Biochemist: The target is a DNA-binding helix-turn-helix protein from Alistipes: MSVLTLRKRIIYDTHGANIYINICTTKIFIEKVKMTISYQEEIKFISNKIRELRKEKQMTVQELAYRCDMERSNMSRIESGRTNLTVKTMCIICNALNVNLRDIIR

The starting antibody Fv is: VH: QVQLVQSGAEVKKPGASVKVSCKASGYTFTDNIMHWVRQAPGQGLEWMGRINLIADIIKYAPRLQDRVTMTRDTSTSTVYMELSSLRSEDTAVYYCARDEFSHQSLDYWGQGTTVTVSS VL: DVVMTQSPLSLPVTLGQPASISCKSSQSLLDGDGRNLLNWFQQRPGQSPRRLIYEASNRASGVPDRFSGSGSGTDFTLKISRVEAEDVGVYYCMQSLHDRLTFGQGTRLEIK

Here is the predicted structure of the unmutated complex.
Amino acid sequence: MSVLTLRKRIIYDTHGANIYINICTTKIFIEKVKMTISYQEEIKFISNKIRELRKEKQMTVQELAYRCDMERSNMSRIESGRTNLTVKTMCIICNALNVNLRDIIR
Amino acid sequence: QVQLVQSGAEVKKPGASVKVSCKASGYTFTDNIMHWVRQAPGQGLEWMGRINLIADIIKYAPRLQDRVTMTRDTSTSTVYMELSSLRSEDTAVYYCARDEFSHQSLDYWGQGTTVTVSS
Amino acid sequence: DVVMTQSPLSLPVTLGQPASISCKSSQSLLDGDGRNLLNWFQQRPGQSPRRLIYEASNRASGVPDRFSGSGSGTDFTLKISRVEAEDVGVYYCMQSLHDRLTFGQGTRLEIK
Repeated sequence: MSVLTLRKRIIYDTHGANIYINICTTKIFIEKVKMTISYQEEIKFISNKIRELRKEKQMTVQELAYRCDMERSNMSRIESGRTNLTVKTMCIICNALNVNLRDIIR
Repeated sequence: QVQLVQSGAEVKKPGASVKVSCKASGYTFTDNIMHWVRQAPGQGLEWMGRINLIADIIKYAPRLQDRVTMTRDTSTSTVYMELSSLRSEDTAVYYCARDEFSHQSLDYWGQGTTVTVSS
Repeated sequence: DVVMTQSPLSLPVTLGQPASISCKSSQSLLDGDGRNLLNWFQQRPGQSPRRLIYEASNRASGVPDRFSGSGSGTDFTLKISRVEAEDVGVYYCMQSLHDRLTFGQGTRLEIK
């Protein structure tokens, strides 16, 4: 793993004037590999967390769905990772579970 | 002890509006669902809608959705049902009822509010 | 909407005799966890409704054991083993599985 260092050096010309030189040692720092967030992996993580938290609170799927004002089949699809979630839907589920949004997102 | 206390009887003319209140006590108000159900004289029970205080979602019976508005005031633990453009067939007793969501059942009912619509 | 159909609509009963009320739904009330989300309420004259039965067969707190519920799917029954004078009133079934709660028409129980 490469570490990029940007240094400034002061060099005096033959007349005593200050000259600044920027030294960039490698372009690796500029083009660091970007970590890509996979929405498929995040949906799976969120879905698993929702199911886990529901079970900890001893709620059935029907009970959680009812607290969220949604059909049981919709909640089942959410918990199995088969549907995308809006932020609104995540907030509703968190309120129904009495947990914070940070408890279901990475 | 759970208690639902509703506002008093109302007499209204056709075309007016009525707003019925339901004050809840004895439980965690915002971790619950409240329904409104009405009963015309000599008739059965008709579901009007619900306010889900957990999800912050309100749903209305389709036959009433153009005329009914449900609101809440968490500082007073009170839900409201407002019905506009009143007609004589809106004459009924109006109930609030708490949802025992773990069993999806209406476990406590208010005392009822009689609304009479007459010309 | 789910249609709930009660029978009979009028039920005269002799004191001390059993009574039975049928409730049929237009859709199954069995949820994915094996529970039947069917409720029974009693409304005595001049009073608010009172819950008797939840989840088809569970008596609510304070309800005498002469009341029992049974059934599954679309067909449900409320039974009173021995009718008492205080049982006079109207009985409603209600489904709570499907969106928009719906009630049966009511069964008026009267003493002969």

Structural biologist: All structures and binding effects here are predictions rather than measurements, and may be mistaken.

Biochemist: Numbering the antibody's heavy (HC) and light (LC) chains sequentially, what does LC L101W do?

Structural biologist: Computed binding goes up, making this the reference for comparison. The leucine in CDR-L3 has no consistent target contact, whereas tryptophan reaches target Y66, probably giving that ring a broad surface to rest against. HC H35 also gains a hydrogen bond to Y66, and the LC G32 backbone gains one to target R72.

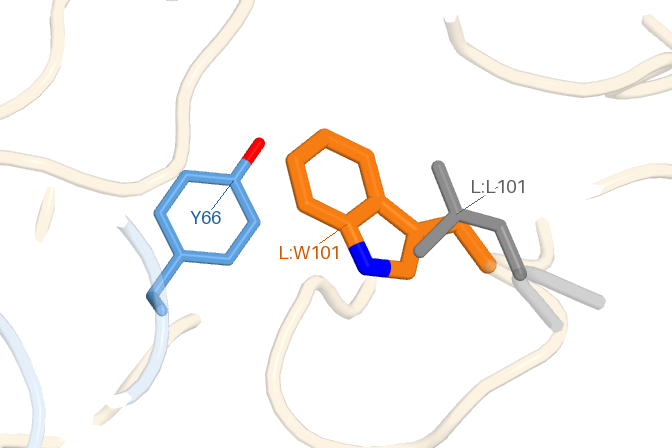
LC L101W beside target Y66, with the old side chain gray, the new one orange and target residues blue. These views use one predicted model apiece and draw its polar contacts as dashes; a bond that most other predictions lack is treated as absent in the text.

Biochemist: What about HC F101L with LC G32D?

Structural biologist: Computed binding is essentially unchanged, so the reference stays. Leucine touches target Y66 and R67, where phenylalanine touches only R67. Aspartate trades glycine's backbone hydrogen bond for a salt bridge with target R72. Contacts lost elsewhere, with target Y66 and Q62, may cancel these gains.

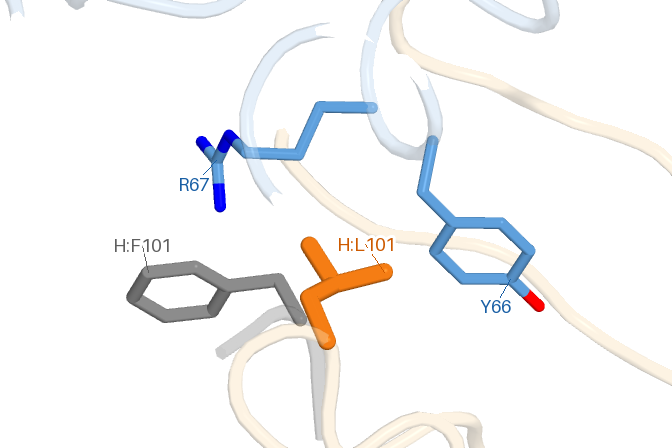
HC F101L with target Y66 and R67.

Biochemist: And LC G32K alone?

Structural biologist: It is expected to be a weaker binder. Lysine lies against target R72, and the backbone hydrogen bond disappears. Bringing two positive charges together probably adds to the cost.

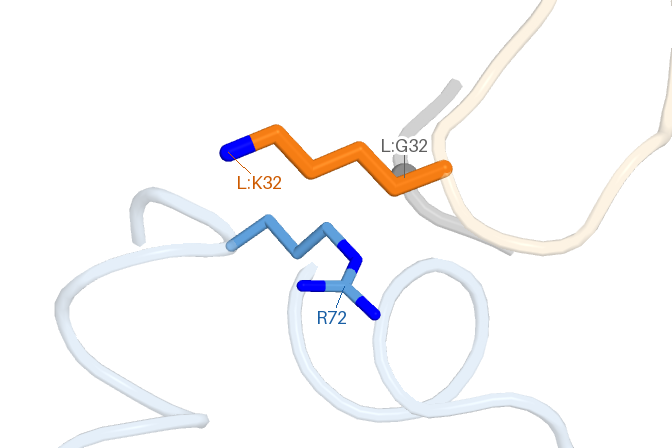
LC G32K beside target R72.

Biochemist: How does HC I54F/Q104H fare?

Structural biologist: Computed binding drops sharply. In the reference, HC I54 nestles against target R67, N95 and A96, while HC Q104 hydrogen-bonds to target Q62 and touches Y66. The rings may fit poorly, but the variant cannot be placed reliably, so that is conjecture.

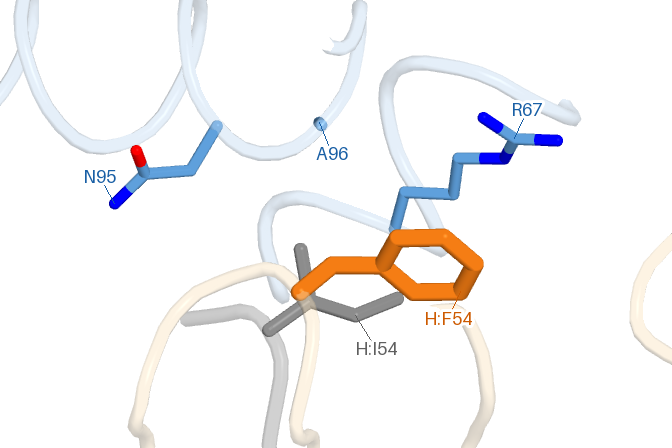
HC I54F with target R67, N95 and A96.

Biochemist: What happens with HC A55M and LC G32Y?

Structural biologist: This is expected to be a much weaker binder. The alanine sits against target C68, and the glycine backbone bonds to target R72. Larger residues might crowd either spot, though there is no dependable structure to check.

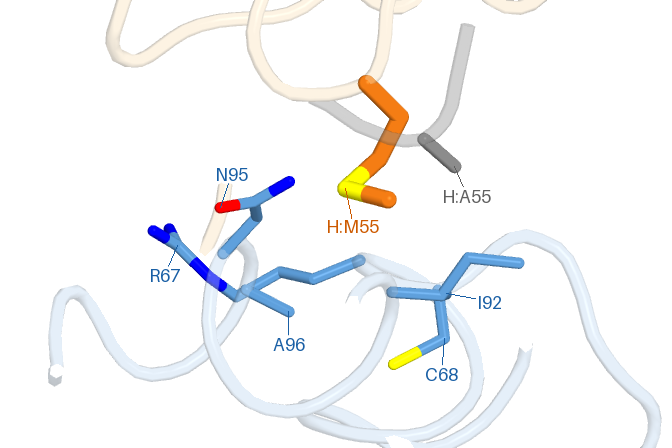
HC A55M among target R67, C68, I92, N95 and A96.

Biochemist: And HC H103S/Q104H with LC G32S?

Structural biologist: Computed binding again falls steeply. HC H103 only grazes target E63, but the other two original residues hydrogen-bond to target Q62 and R72. With the variant's placement uncertain, no single substitution can be blamed.

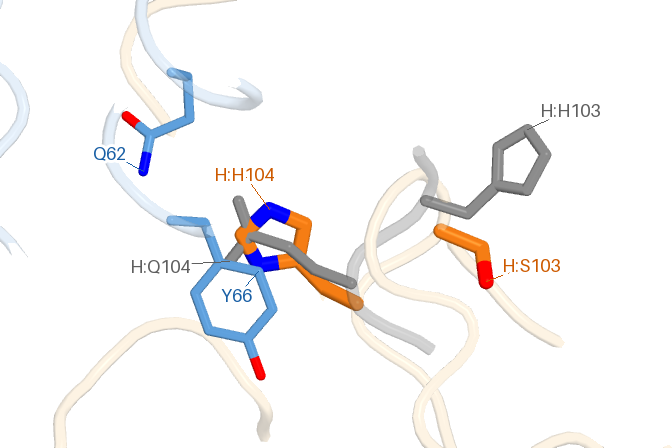
HC H103S/Q104H with target Q62 and Y66.

Biochemist: The next step combines HC F101L/S102R with LC D31R. What follows?

Structural biologist: Computed binding rises, and this becomes the reference. Leucine in CDR-H3 adds contact with target Y66 while keeping R67. HC R102, like the serine, only brushes target E63, and LC 31 still touches target Q62. Attraction between arginine and E63 may help, but hydrogen bonds to target Y66 and R72 are lost, so the contacts do not clearly explain the gain.

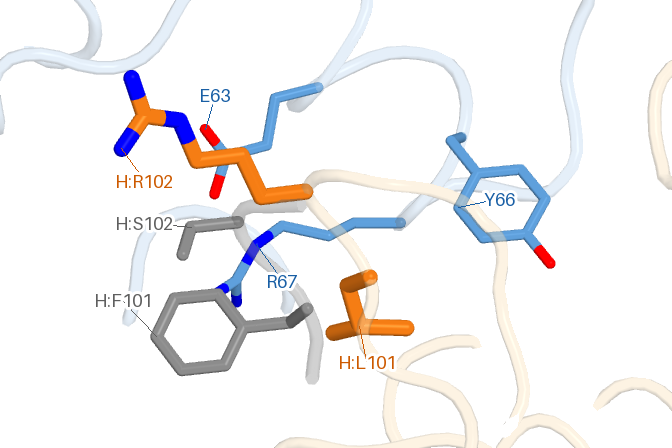
HC F101L/S102R with target E63, Y66 and R67.

Biochemist: What does HC Q104H do by itself?

Structural biologist: Computed binding goes down. Both side chains rest against target Y66, so the contacts offer no explanation. The result does suggest that this substitution contributes to the two earlier losses that include it.

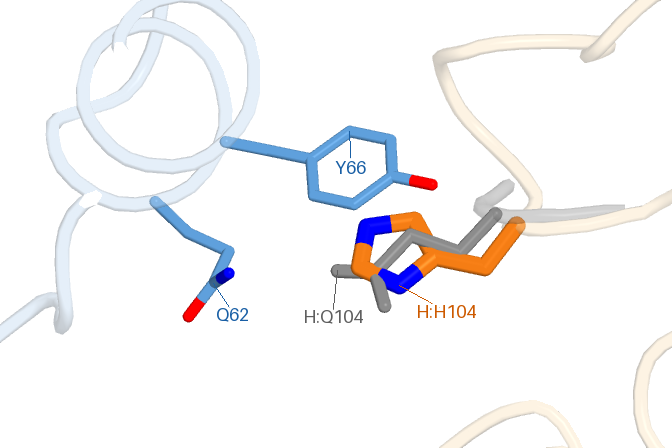
HC Q104H beside target Q62 and Y66.

Biochemist: How about HC D31S/R102Y with LC R31K?

Structural biologist: Expect a far weaker binder. Serine gives up the salt bridge from HC D31 to target R67. Tyrosine makes fuller contact with target E63 but cannot complement its charge, while lysine keeps touching target Q62. Poorer charge pairing is a plausible cause.

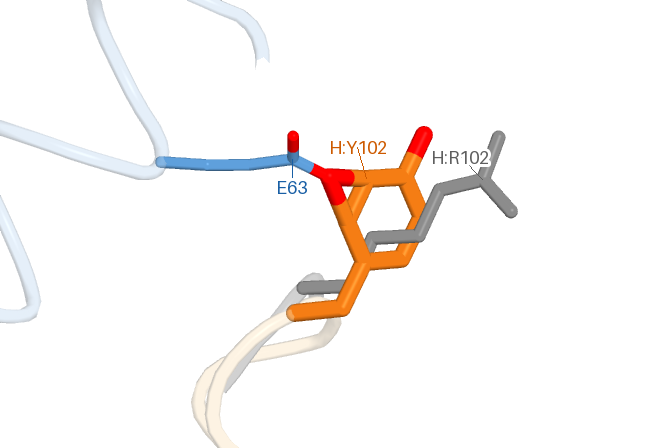
HC R102Y beside target E63.

Biochemist: And HC N52F/K59H?

Structural biologist: Computed binding goes down a long way. In the reference, the asparagine hydrogen-bonds to the backbone of target R67, and the lysine pairs with target D69. Phenylalanine's side chain cannot make that bond and histidine is mostly uncharged, which may matter, although no reliable arrangement emerges.

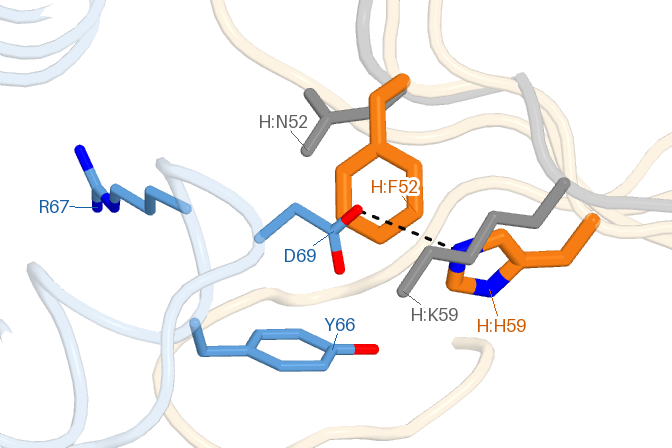
HC N52F/K59H with target Y66, R67 and D69.

Biochemist: What comes of HC A55Y/K59R/L101T?

Structural biologist: It is expected to be a weaker binder. Tyrosine meets target K88 and I92 instead of C68, and arginine preserves the salt bridge to target D69. Threonine keeps leucine's contacts and adds hydrogen bonds to target E63 and R67. The loss has no obvious explanation, though new hydrogen bonds do not always repay the cost of removing water from polar groups.

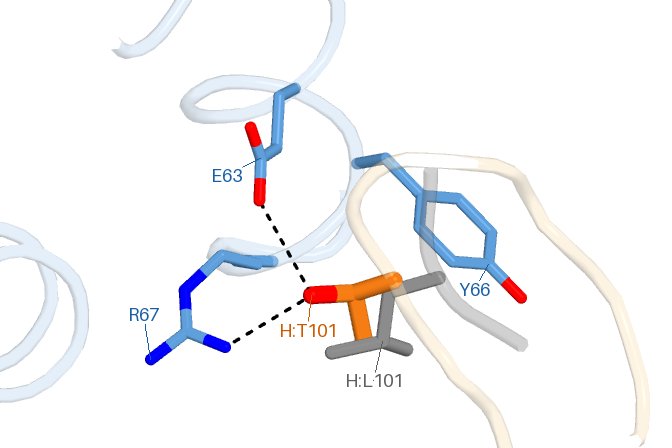
HC L101T with target E63, Y66 and R67.

Biochemist: What about HC H35I/N52R?

Structural biologist: The drop in computed binding is large. The histidine only skims target Y66 in the reference, while the asparagine bonds to the backbone of target R67. Arginine, like phenylalanine, may be too bulky at HC 52, but neither is tried alone, and this complex is also too uncertain to interpret.

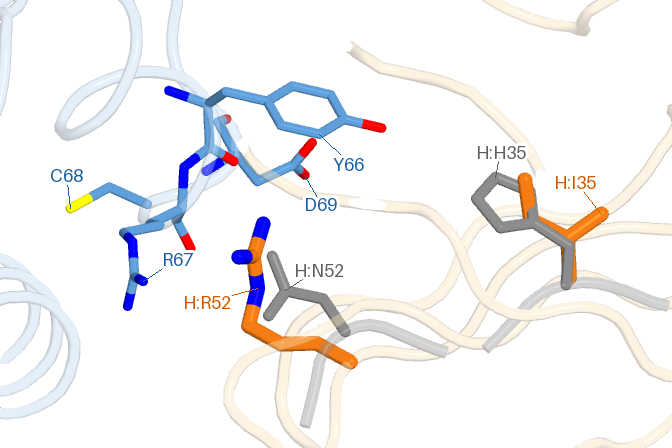
HC H35I/N52R laid onto the reference's pose, with target Y66, R67, C68 and D69.

Biochemist: How does HC I57M/D99I compare?

Structural biologist: Computed binding declines. Methionine keeps contact with target D69 and reaches I92, but isoleucine at HC 99 loses the aspartate's hydrogen bond and packing with target Y66. HC I33 also leaves Y66, and HC K59 loses its salt bridge. A new bond from LC R31 to Y66 apparently cannot compensate.

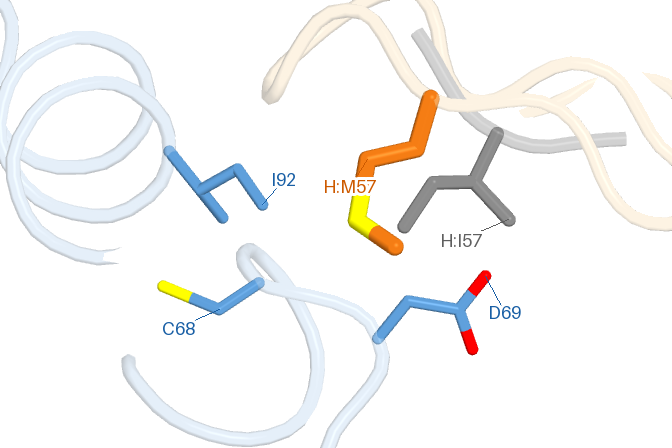
HC I57M with target C68, D69 and I92.

Biochemist: And HC R50Y/K59Y?

Structural biologist: A weaker binder is expected. Both salt bridges to target D69 vanish. HC Y50 and HC N52 hydrogen-bond to it instead, while HC Y59 finds no lasting partner. That carboxylate seems to prefer positive neighbors.

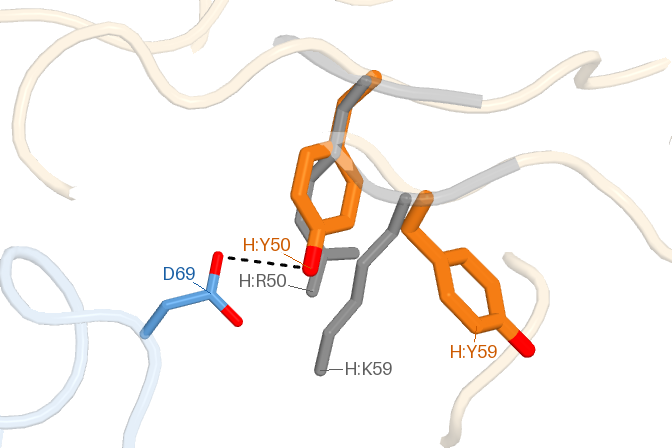
HC R50Y/K59Y around target D69.

Biochemist: What does LC R31D/L37Y do?

Structural biologist: Computed binding goes up, and both substitutions are kept. Tyrosine reaches target Q62, which leucine does not, and the restored aspartate still touches Q62. HC H35 and N52 regain hydrogen bonds to target Y66 and D69, respectively, and LC D33 meets target T60, although HC D31 loses its salt bridge. Fuller packing around Q62 may help, but the two substitutions' effects cannot be separated.

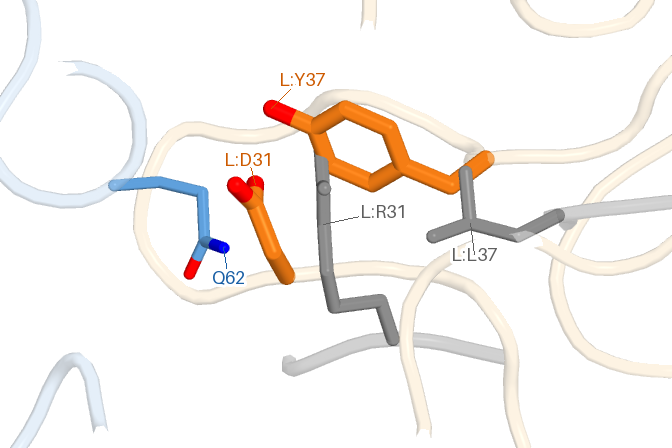
LC R31D/L37Y beside target Q62.

Biochemist: Which design ranks best overall?

Structural biologist: That last one, which is expected to be a much stronger binder than the start. It carries HC F101L/S102R and LC L37Y/L101W: VH: QVQLVQSGAEVKKPGASVKVSCKASGYTFTDNIMHWVRQAPGQGLEWMGRINLIADIIKYAPRLQDRVTMTRDTSTSTVYMELSSLRSEDTAVYYCARDELRHQSLDYWGQGTTVTVSS VL: DVVMTQSPLSLPVTLGQPASISCKSSQSLLDGDGRNYLNWFQQRPGQSPRRLIYEASNRASGVPDRFSGSGSGTDFTLKISRVEAEDVGVYYCMQSLHDRWTFGQGTRLEIK

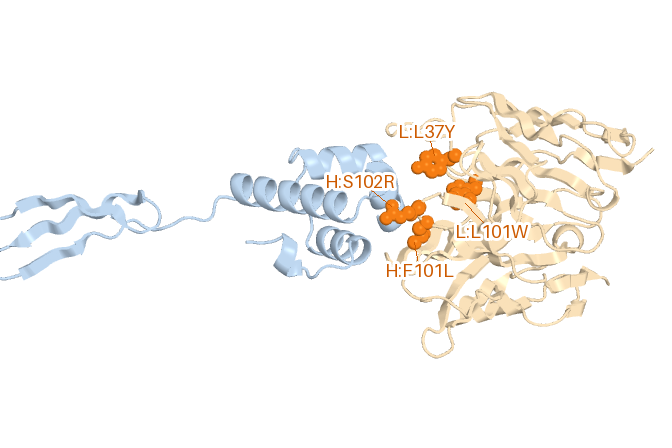
The final complex, with the target pale blue, the binder pale orange and side chains that differ from the start as orange spheres.

Biochemist: So what does this target want from a binder?

Structural biologist: The predictions favor surrounding target Y66 with nonpolar side chains, namely LC W101, HC I33 and HC L101, plus hydrogen bonds from HC H35 and D99. Of the retained substitutions, only the tryptophan shows its benefit in isolation.

They also favor complementary charges: HC R50 and K59 for target D69, HC R102 for target E63, now a salt bridge, and LC D33 for target R72. Around target Q62, they favor glutamine at HC 104, with LC D31 and Y37 alongside.

They disfavor histidine at HC 104 and lysine at LC 32. On the less direct evidence of combined substitutions, they also argue against enlarging HC N52, I54 or A55, making HC D99 nonpolar, or removing the positive charges beside target D69.